Interviewer: The binder covers a mostly helical surface of the bacterial hydrolase TatD, where hydrophobic side chains lie among polar and charged ones.

The target sequence is MNFTDMHIHLQDYKANCATDIIENARAAGVGRMVCAATAESDWPAVAALAEKYPHTVVPAFGVHPWYAGETAAGWEHRLHKRLLSAPEALVGESGLDGLRGDQAAQKTVFSVQAALAKELRRPLVIHAVKAVAALSAFLPQMPERFMIHSFNGRTEHLRPILNAGGYVSFSASILKNRDAGEIVRLVPEDRLLIETDGPYQGPEKGREQTPLFLPVLLAQLARWRREDAEKLAAAAEANAKEFIYGK

The starting 70-residue minibinder is MSDKEFKKLKEKFKKKVVKKFKKKQKKMTPSGEKLIENAVDDAVLVFRENAGSDGFTIEDFDEIEDILMN

Here is the predicted structure of the unmutated complex.
């Protein structure tokens, strides 16, 4: 089985172990990782990882909602130029967080990124925490391909995203949701993605999550969907290719 | 099986998986080995938390190995 980790922060691992993470991932059949930046300050690190591993690490460039209040003047132009120089890059991590950060700045910064993704016909990676109601106002403005990463909400929040044609990814966070089975079954097979959000969201406190967990996560998703794991893995991989490359 | 037997089997299983990963990779650092050990611990935790009335069995170790070794 082949896997794509749709959302990882390779630049955030302690002890400079990104090489070990990537090599272990490949040995486990995780041949592609979407590495998401969080702010302009880490764009060079993400670019360097994608250059070092050009068929394994796919970059995403953007501003995470936690850092929306900290953008430097001209960041919009510099993001645009970086995306033009990296035709395979996604836009993200972007989005809204109702629990943390400057919500007004988040809306402005998210709107810029969504518009840029739509203009350049790039996939958009979206953080949405306690923010699906606020996100609904932006659904008409989305690019053709967008994903809500690490969905861990309620079914009523999921339906508007799916109705707008959005992709939904699951991480280990769904394992602790008491409605996980219902949520996971609601996502159409052609809209389902998987991710780790590594180094974050490990099952144990103080332990960094890695792409080695993806096969375990997929097996549990398949169990909840009452599907064959190999069939679901093939569908998720096909969805990842469609999301990233448009074909 | 007892908690002592489980812990003993898990440590033996973990060493087995690390050894198989070493065969797949030309060079592996101590950091890389620890990451694999942690992944085995996390897989076992998930399977144990989702075990049915029969509990976690020796067959679950085999399934985890198949999943991780792809």
């Amino acid at each position: 089985m082949n896997f794509t980790d749709m959302h990882i922060h390779l630049q955030d691992y302690k002890a400079n172990c990104a090489t070990d993470i990537i090599e272990n991932a490949r040995a486990a059949g995780v041949g592609r990782m979407v590495c998401a930046a969080t702010a302009e300050s880490d764009w060079p690190a993400v670019a360097a990882l994608a250059e070092k591993y050009p068929h394994t690490v796919v970059p995403a460039f953007g501003v995470h909602p936690w850092y929306a209040g900290e953008t430097a003047a001209g960041w919009e132009h510099r993001l645009h130029k970086r995306l033009l120089s990296a035709p395979e890059a996604l836009v993200g991590e972007s989005g809204l967080d109702g629990l943390r950060g400057d919500q007004a700045a988040q809306k402005t910064v998210f709107s810029v990124q969504a518009a840029l993704a739509k203009e350049l016909r790039r996939p958009l990676v979206i953080h949405a925490v306690k923010a699906v109601a606020a996100l609904s106002a932006f659904l008409p403005q989305m690019p053709e391909r967008f994903m809500i990463h690490s969905f861990n909400g309620r079914t009523e929040h999921l339906r508007p995203i799916l109705n707008a044609g959005g992709y939904v990814s699951f991480s280990a966070s769904i394992l602790k949701n008491r409605d996980a089975g219902e949520i996971v079954r609601l996502v159409p097979e052609d809209r389902l993605l998987i991710e780790t959000d590594g180094p974050y969201q490990g099952p144990e406190k103080g332990r960094e999550q890695t792409p080695l967990f993806l096969p375990v996560l997929l097996a549990q998703l398949a169990r909840w969907r009452r599907e064959d794991a190999e069939k679901l893995a093939a569908a998720a991989e096909a969805n990842a290719k469609e999301f990233i490359y448009g074909k | 099986m007892s908690d002592k037997e489980f812990k003993k089997l898990k440590e033996k299983f973990k060493k087995k998986v690390v050894k198989k990963f070493k065969k797949k990779q030309k060079k592996m650092t101590p950091s890389g080995e620890k990451l694999i050990e942690n992944a085995v611990d996390d897989a076992v935790l998930v399977f144990r938390e989702n075990a049915g009335s029969d509990g976690f069995t020796i067959e679950d170790f085999d399934e985890i190995e198949d999943i991780l070794m792809n």

How do they meet?

Designer: Every structure and binding effect here is computed, not measured. The binder's first helix lies against target Ala27 and Ala28, its second runs from Asp20 past Leu212 and Phe213, and its third reaches Pro215 and Val216. Replaced residues always belong to the binder, and the partners they touch to the target.

Interviewer: The first candidate changes Lys12 to Glu and Phe21 to Tyr. Lys12 has no stable partner, while Phe21 rests on Ala27, Ala28 and Leu212. What happens?

Designer: The pair is predicted to impair binding severely. Tyr21 keeps the alanines but loses Leu212, Glu12 stays free, and the binder's tail leaves Met1. Neither replacement can be blamed individually.

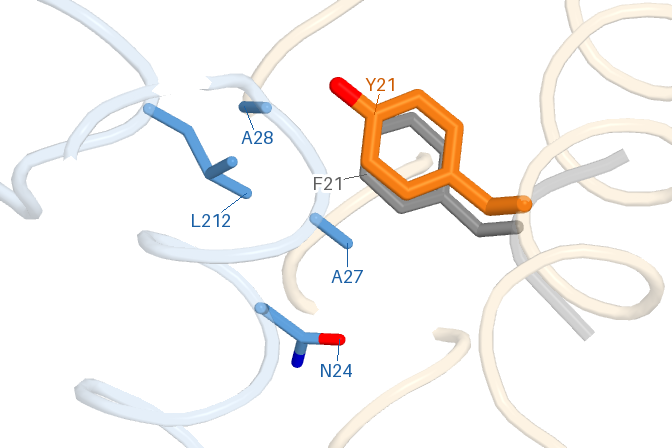
Phe21 to Tyr beside Ala27, Ala28 and Leu212, with the old side chain gray, the new one orange and target residues blue. Throughout, dashed lines are the polar contacts of just the one model drawn; a bond that most other predictions lack is treated as absent in the text.

Interviewer: What about Gln25 to Phe, Thr29 to Asn and Asn38 to Asp? Gln25 hydrogen-bonds to Asn24 and touches Ala27, Thr29 bonds to Asp20, and Asn38 lies against Arg207.

Designer: This is predicted to diminish binding. Asn29 bonds to Asp20 and Asn24, and Asp38 forms a salt bridge with Arg207, but Phe25 keeps only Ala27. Binder Phe21 loses Ala27 and Leu212, which may outweigh the polar gains.

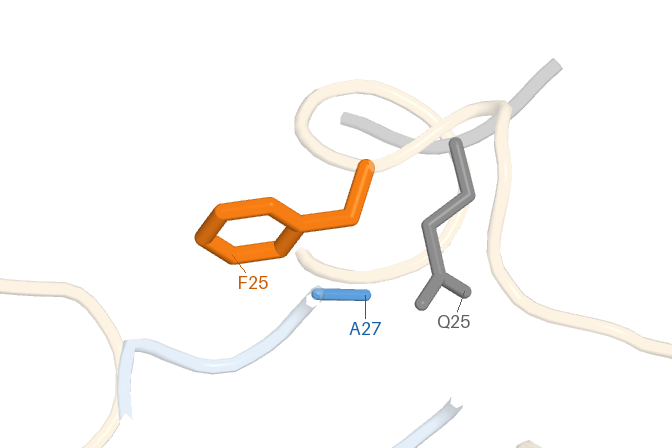
Gln25 to Phe near Ala27, with the old binder laid onto the new pose.

Interviewer: Next come Phe21 to Ser, Phe47 to Leu and Ile67 to Phe. Phe21 covers the alanines and Leu212, Phe47 grazes Val216 and Arg223, and Ile67 sits on Pro215 and Val216.

Designer: Together they are predicted to impair binding greatly. Ser21 holds nothing, Leu47 remains marginal, and Phe67 leaves Val216 while reaching Met1, Ala219 and Ala229. Serine is probably too small to cover the hydrophobic patch.

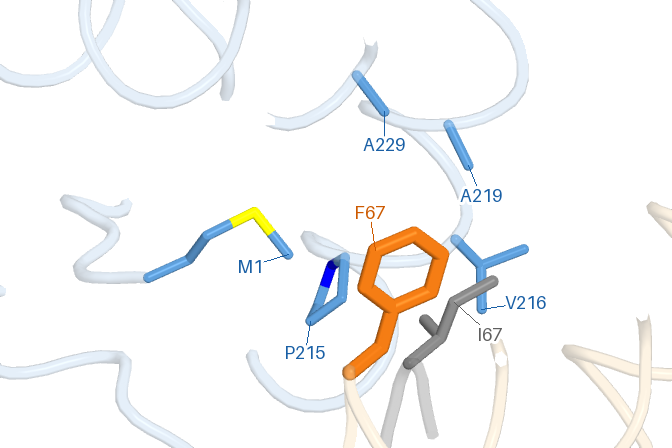
Ile67 to Phe among Met1, Pro215, Val216, Ala219 and Ala229.

Interviewer: Suppose Ile67 to Phe accompanies Lys24 to Gln and Ala39 to Leu? Lys24 bonds to Ala27's backbone, Ala39 touches Leu212, and Ile67 touches Pro215 and Val216.

Designer: That is predicted to diminish binding sharply. The binder shifts: Gln24 loses its hold, Leu39 stays on Leu212, and Phe67 trades its partners for Met1, Ala219 and Ala229. The added bulk may displace the helices.

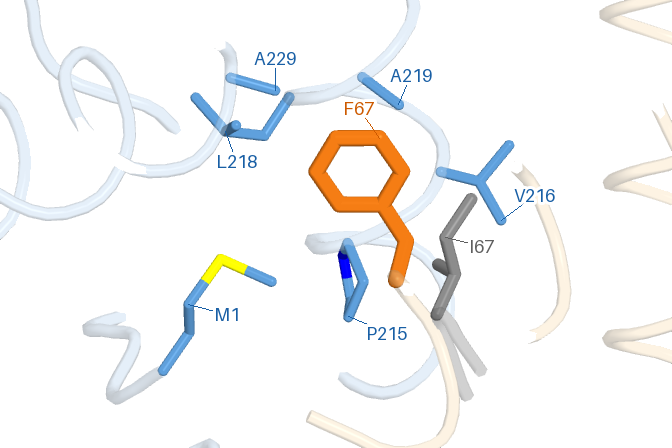
Ile67 to Phe near Met1, Pro215, Val216, Ala219 and Ala229.

Interviewer: And Phe21 to Tyr with Leu45 to Lys and Asn70 to Gly? Phe21 has its hydrophobic patch, Leu45 meets Pro203 and Glu204, and Asn70 holds Met1.

Designer: The combination is predicted to impair binding heavily. Tyr21 misses Leu212, while Lys45 and Gly70 keep only hydrogen bonds to the backbones of Pro203 and Met1. Lost packing is a plausible cause.

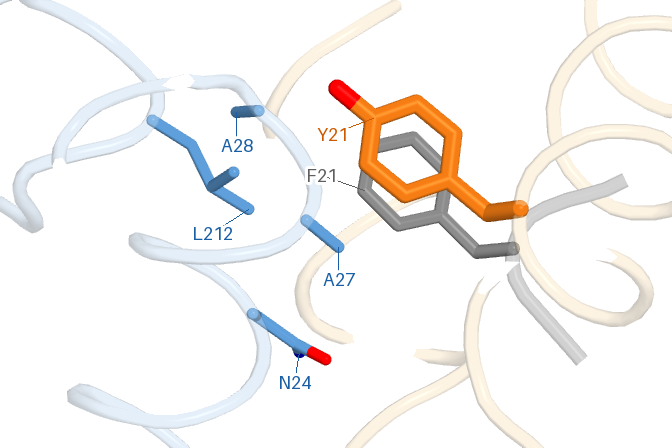
Phe21 to Tyr near Asn24, Ala27, Ala28 and Leu212.

Interviewer: Consider Gly32 to Gln and Leu35 to Met. Gly32 offers a backbone hydrogen bond to Asn24, and Leu35 contacts Asp20 and Ile21.

Designer: These are predicted to improve binding, and the candidate becomes the current lead. Gln32 keeps the backbone bond, lies against Asp20 and Asn24, and bonds to Glu23. Met35 extends its reach to Asn16 and Thr210. Longer, flexible side chains seem to fill unused space, though the credit is shared.

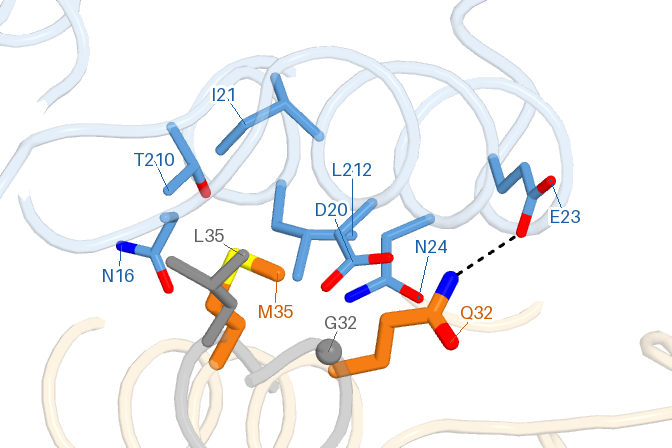
Gly32 to Gln and Leu35 to Met near Asn16, Asp20, Ile21, Glu23, Asn24 and Thr210.

Interviewer: From that lead, take Ile36 to Leu, Ala43 to Trp and Val46 to Met. Ile36 touches Asn24, Ala43 touches Val216, and Val46 meets Phe213, Val216 and Gln220.

Designer: They are predicted to diminish binding greatly. Leu36 only brushes the target, yet Trp43 adds Leu212 and Phe213, and Met46 adds Leu175. Despite those contacts, the larger residues may crowd a closely fitting surface.

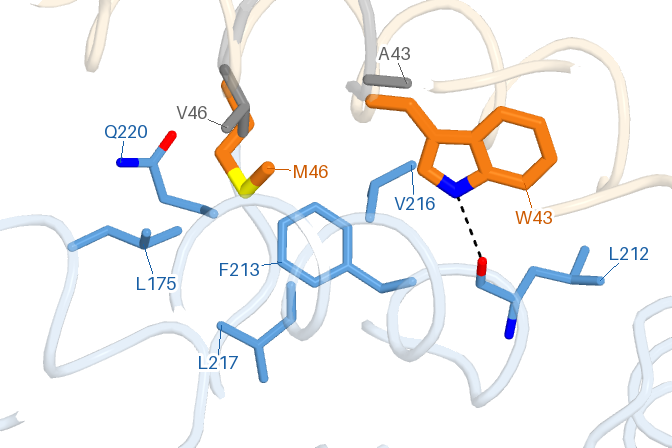
Ala43 to Trp and Val46 to Met near Leu175, Leu212, Phe213, Val216 and Gln220.

Interviewer: How about Gln25 to Arg and Met35 to Ser? Gln25 contacts Asn24 and Ala27, while Met35 spans Asn16, Asp20, Ile21 and Thr210.

Designer: This pairing is predicted to impair binding severely. Arg25 gains a salt bridge with Glu23, but Ser35 hardly reaches the target, and neighbouring packing loosens. Position 35 probably needs more length.

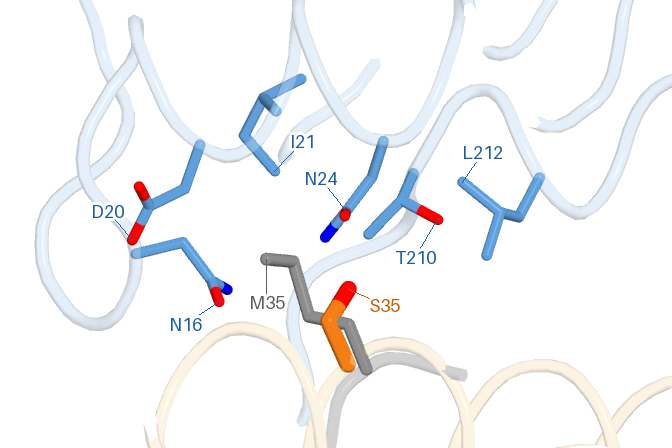
Met35 to Ser near Asn16, Asp20, Ile21, Asn24 and Thr210.

Interviewer: Then there are Ala39 to Ser and Ala51 to Gly. Ala39 rests on Leu212, and Ala51 has no regular partner.

Designer: Even these small changes are predicted to diminish binding. Ser39 still touches Leu212 and Gly51 skims Arg223, so contacts explain little. A hydroxyl may suit the leucine poorly, or glycine may destabilize the helix.

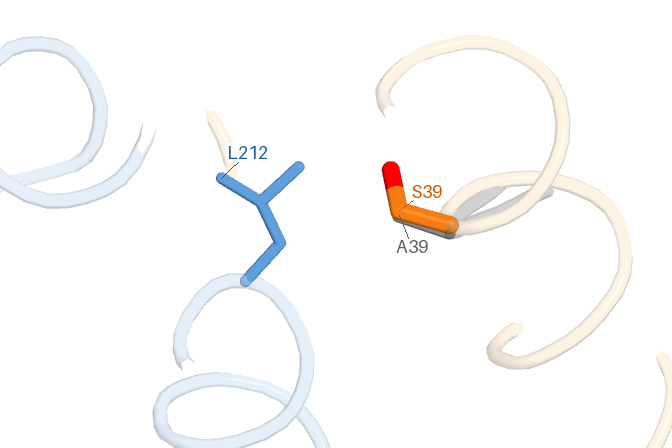
Ala39 to Ser beside Leu212.

Interviewer: What of Met35 to Gln and Asn50 to Asp? Met35 stretches from Asn16 to Thr210, and Asn50 bonds to Gln220.

Designer: Binding is predicted to stay about the same, so the current lead stands. Gln35 exchanges most of the packing for hydrogen bonds to Asn16 and Asn24. Asp50 keeps Gln220 and pairs with Arg223. A long polar residue appears tolerable at 35, at least in this company.

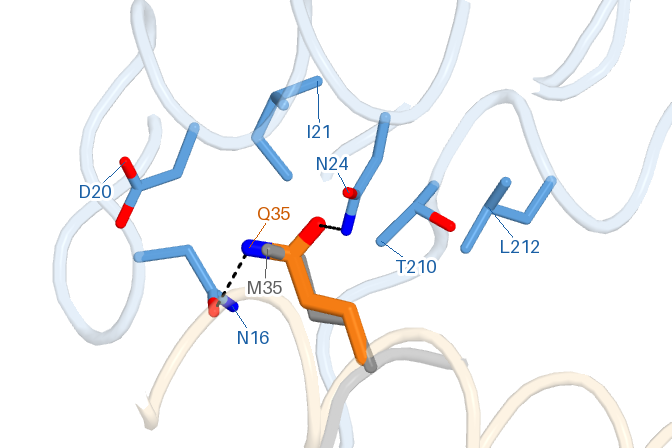
Met35 to Gln near Asn16, Asp20, Ile21 and Asn24.

Interviewer: Now Asp42 to Leu and Phe47 to Glu. Asp42 touches Pro203 and Phe213 and forms a salt bridge with Arg207, while Phe47 grazes Arg223.

Designer: The two are predicted to impair binding greatly. Leu42 keeps the packing without the charge. Glu47 pairs with Arg223 and binder Asp41 picks up Arg207, but apparently these cannot make up for the original bridge or the lost phenylalanine.

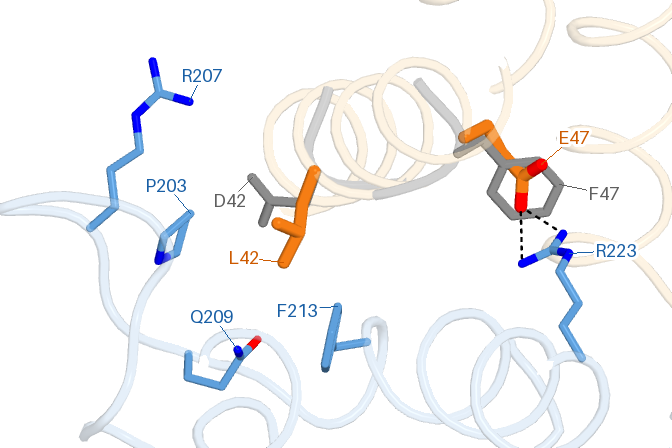
Asp42 to Leu and Phe47 to Glu near Pro203, Arg207, Phe213 and Arg223.

Interviewer: Another candidate combines Phe21 to Tyr, Gln25 to Leu and Glu49 to Leu. Phe21 covers Ala27, Ala28 and Leu212, Gln25 contacts Asn24 and Ala27, and Glu49 is free.

Designer: This set is predicted to boost binding and becomes the current lead. Tyr21 now keeps Leu212 along with the alanines, Leu25 lies against Glu23 and Ala27, and Leu49 has no partner. Binder Gln32 gains another bond to Asn24, and Met35 moves toward Cys17. Tyrosine also appeared in poor candidates, so its effect probably depends on its surroundings.

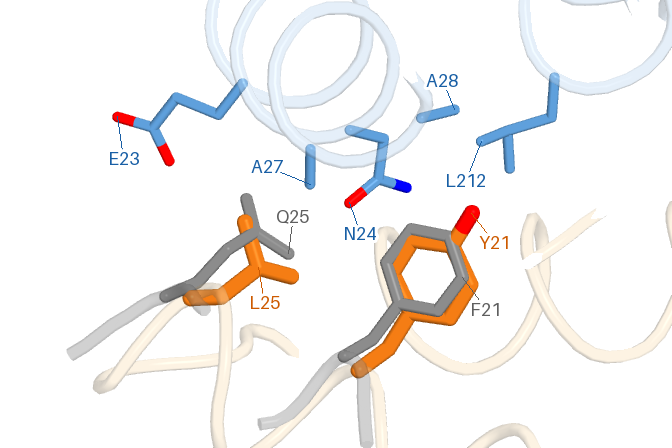
Phe21 to Tyr and Gln25 to Leu near Glu23, Asn24, Ala27, Ala28 and Leu212.

Interviewer: From there, what about Tyr21 to Lys and Ile67 to Val? Tyr21 holds that same patch, and Ile67 meets Pro215, Val216 and Ala219.

Designer: They are predicted to diminish binding sharply. Lys21 finds no lasting partner, binder Lys24 releases Ala27, and Val67 loses Val216. Both hydrophobic anchors seem weakened.

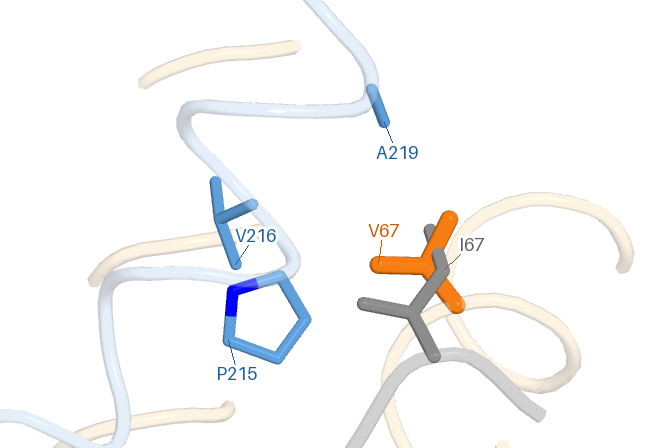
Ile67 to Val near Pro215, Val216 and Ala219.

Interviewer: And Lys20 to Glu, Ser53 to Glu and Thr57 to Val, none of which steadily touches the target?

Designer: The trio is predicted to impair binding. The new residues make no contact either, although binder Asn70 loses Met1. An indirect effect through charge or loop shape is possible, but the contacts leave it unexplained.

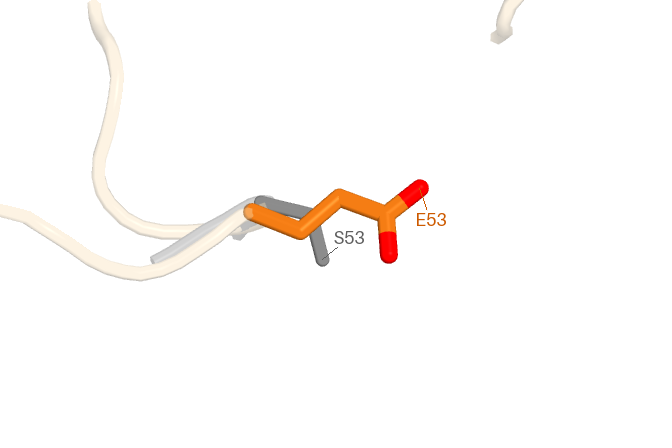
Ser53 to Glu, with no target residue close enough to draw.

Interviewer: Take Lys24 to Arg and Leu68 to Val. Lys24 lies on Ala27 and bonds to its backbone, while Leu68 brushes Ala28, Leu212 and Val216.

Designer: These are predicted to leave binding essentially unchanged, and are not kept. Arg24 preserves the backbone bond, probably because it is another long hydrogen-bond donor. Val68 just skims Val216. Binder Tyr21 loses Leu212, so that loss alone need not be costly.

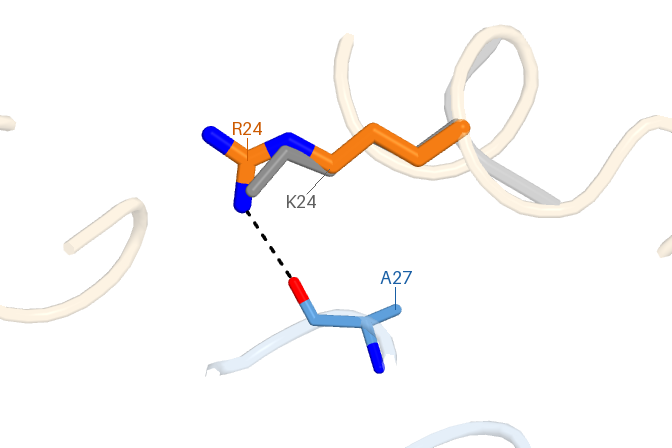
Lys24 to Arg beside Ala27.

Interviewer: What about Tyr21 to Arg, Val46 to Ile and Asn50 to Asp? Tyr21 covers the alanines and Leu212, Val46 meets Phe213 and Val216, and Asn50 contacts Gln220 and Arg223.

Designer: This candidate is predicted to impair binding severely. Arg21 keeps only the alanines, Ile46 swaps Val216 for Gln220, and Asp50 pairs with Arg223 but loses Gln220. Poorer hydrophobic fit at 21 or 46 is the likelier cause.

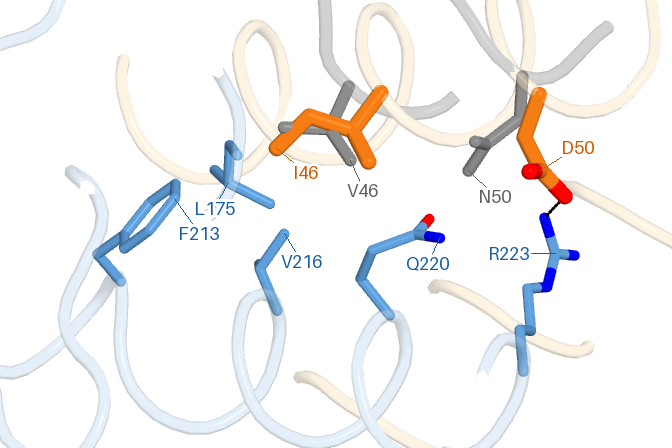
Val46 to Ile and Asn50 to Asp near Phe213, Val216, Gln220 and Arg223.

Interviewer: Suppose Asn50 to Asp comes with Lys12 to Glu and Phe13 to Ala? Of these, only Asn50 contacts the target, at Gln220 and Arg223.

Designer: Predicted binding hardly moves, and the current lead stays. Asp50 holds Gln220 and forms a salt bridge with Arg223, while Glu12 and Ala13 remain free. The bridge may add little because water competes for exposed charges.

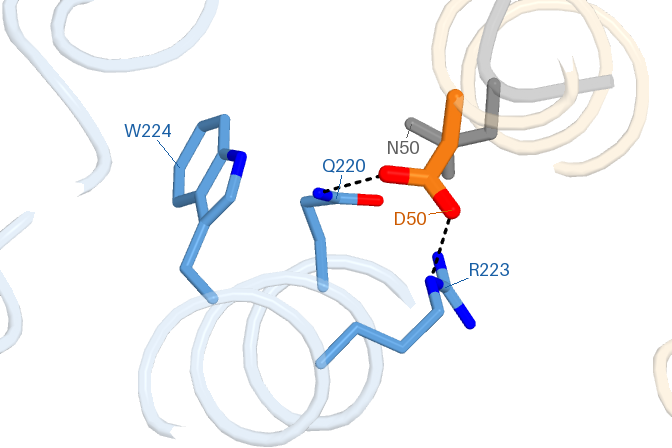
Asn50 to Asp near Gln220, Arg223 and Trp224.

Interviewer: And Leu25 to Tyr, Ile36 to Thr and Asn38 to Tyr? Leu25 touches Glu23 and Ala27, Ile36 touches Asn24, and Asn38 bonds to Arg207.

Designer: They are predicted to diminish binding greatly. No reliable arrangement of the complex emerges, so the new contacts and the cause remain uncertain.

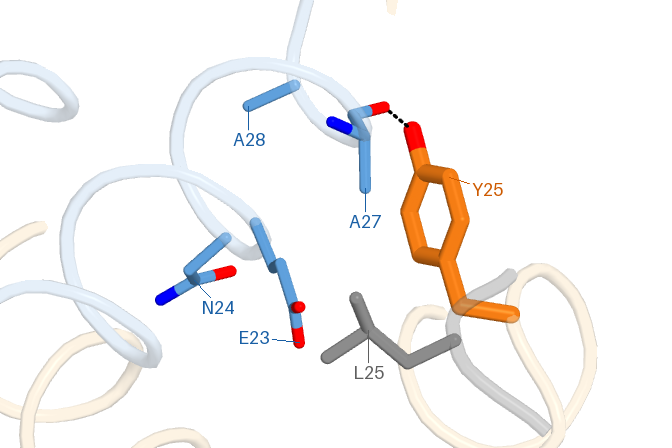
Leu25 to Tyr near Glu23, Asn24, Ala27 and Ala28.

Interviewer: Which design comes out best overall?

Designer: The one carrying Phe21 to Tyr, Gln25 to Leu, Gly32 to Gln, Leu35 to Met and Glu49 to Leu. It is predicted to improve binding over the start, with a confidently modelled interface.

Its sequence is MSDKEFKKLKEKFKKKVVKKYKKKLKKMTPSQEKMIENAVDDAVLVFRLNAGSDGFTIEDFDEIEDILMN

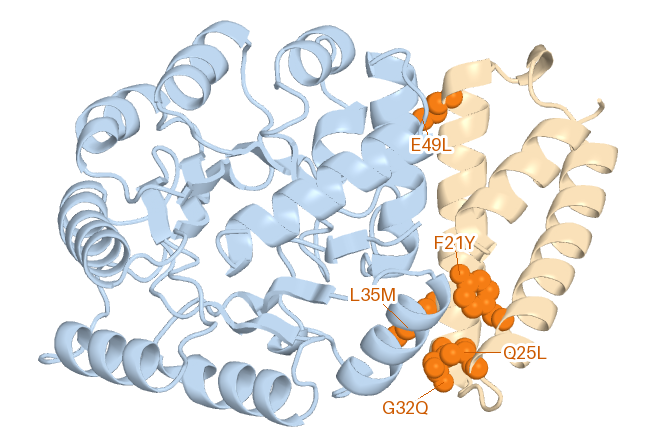
The whole final complex, with the target pale blue, the binder pale orange and the changed side chains as orange spheres.

Interviewer: So what does this target want from a binder?

Designer: The predictions favor an aromatic ring at binder position 21 over Ala27, Ala28 and Leu212, with lysine or arginine at 24 reaching Ala27's backbone and leucine at 25. They favor glutamine at 32 against Glu23 and Asn24, a long side chain at 35, and isoleucine at 36. Along Leu212, Phe213 and Val216, compact nonpolar residues fare best: binder Ala39, Ala43 and Val46, with Ile67 beside them. Binder Asp42 supplies the charge facing Arg207.

They disfavor serine or a positive charge at 21, a short residue at 35, and extra bulk at 39, 43, 46 or 67. Added salt bridges bring no clear predicted gain. Because replacements come in groups, these preferences are inferences, but they point toward preserving the close hydrophobic fit and extending flexible side chains along its polar edge.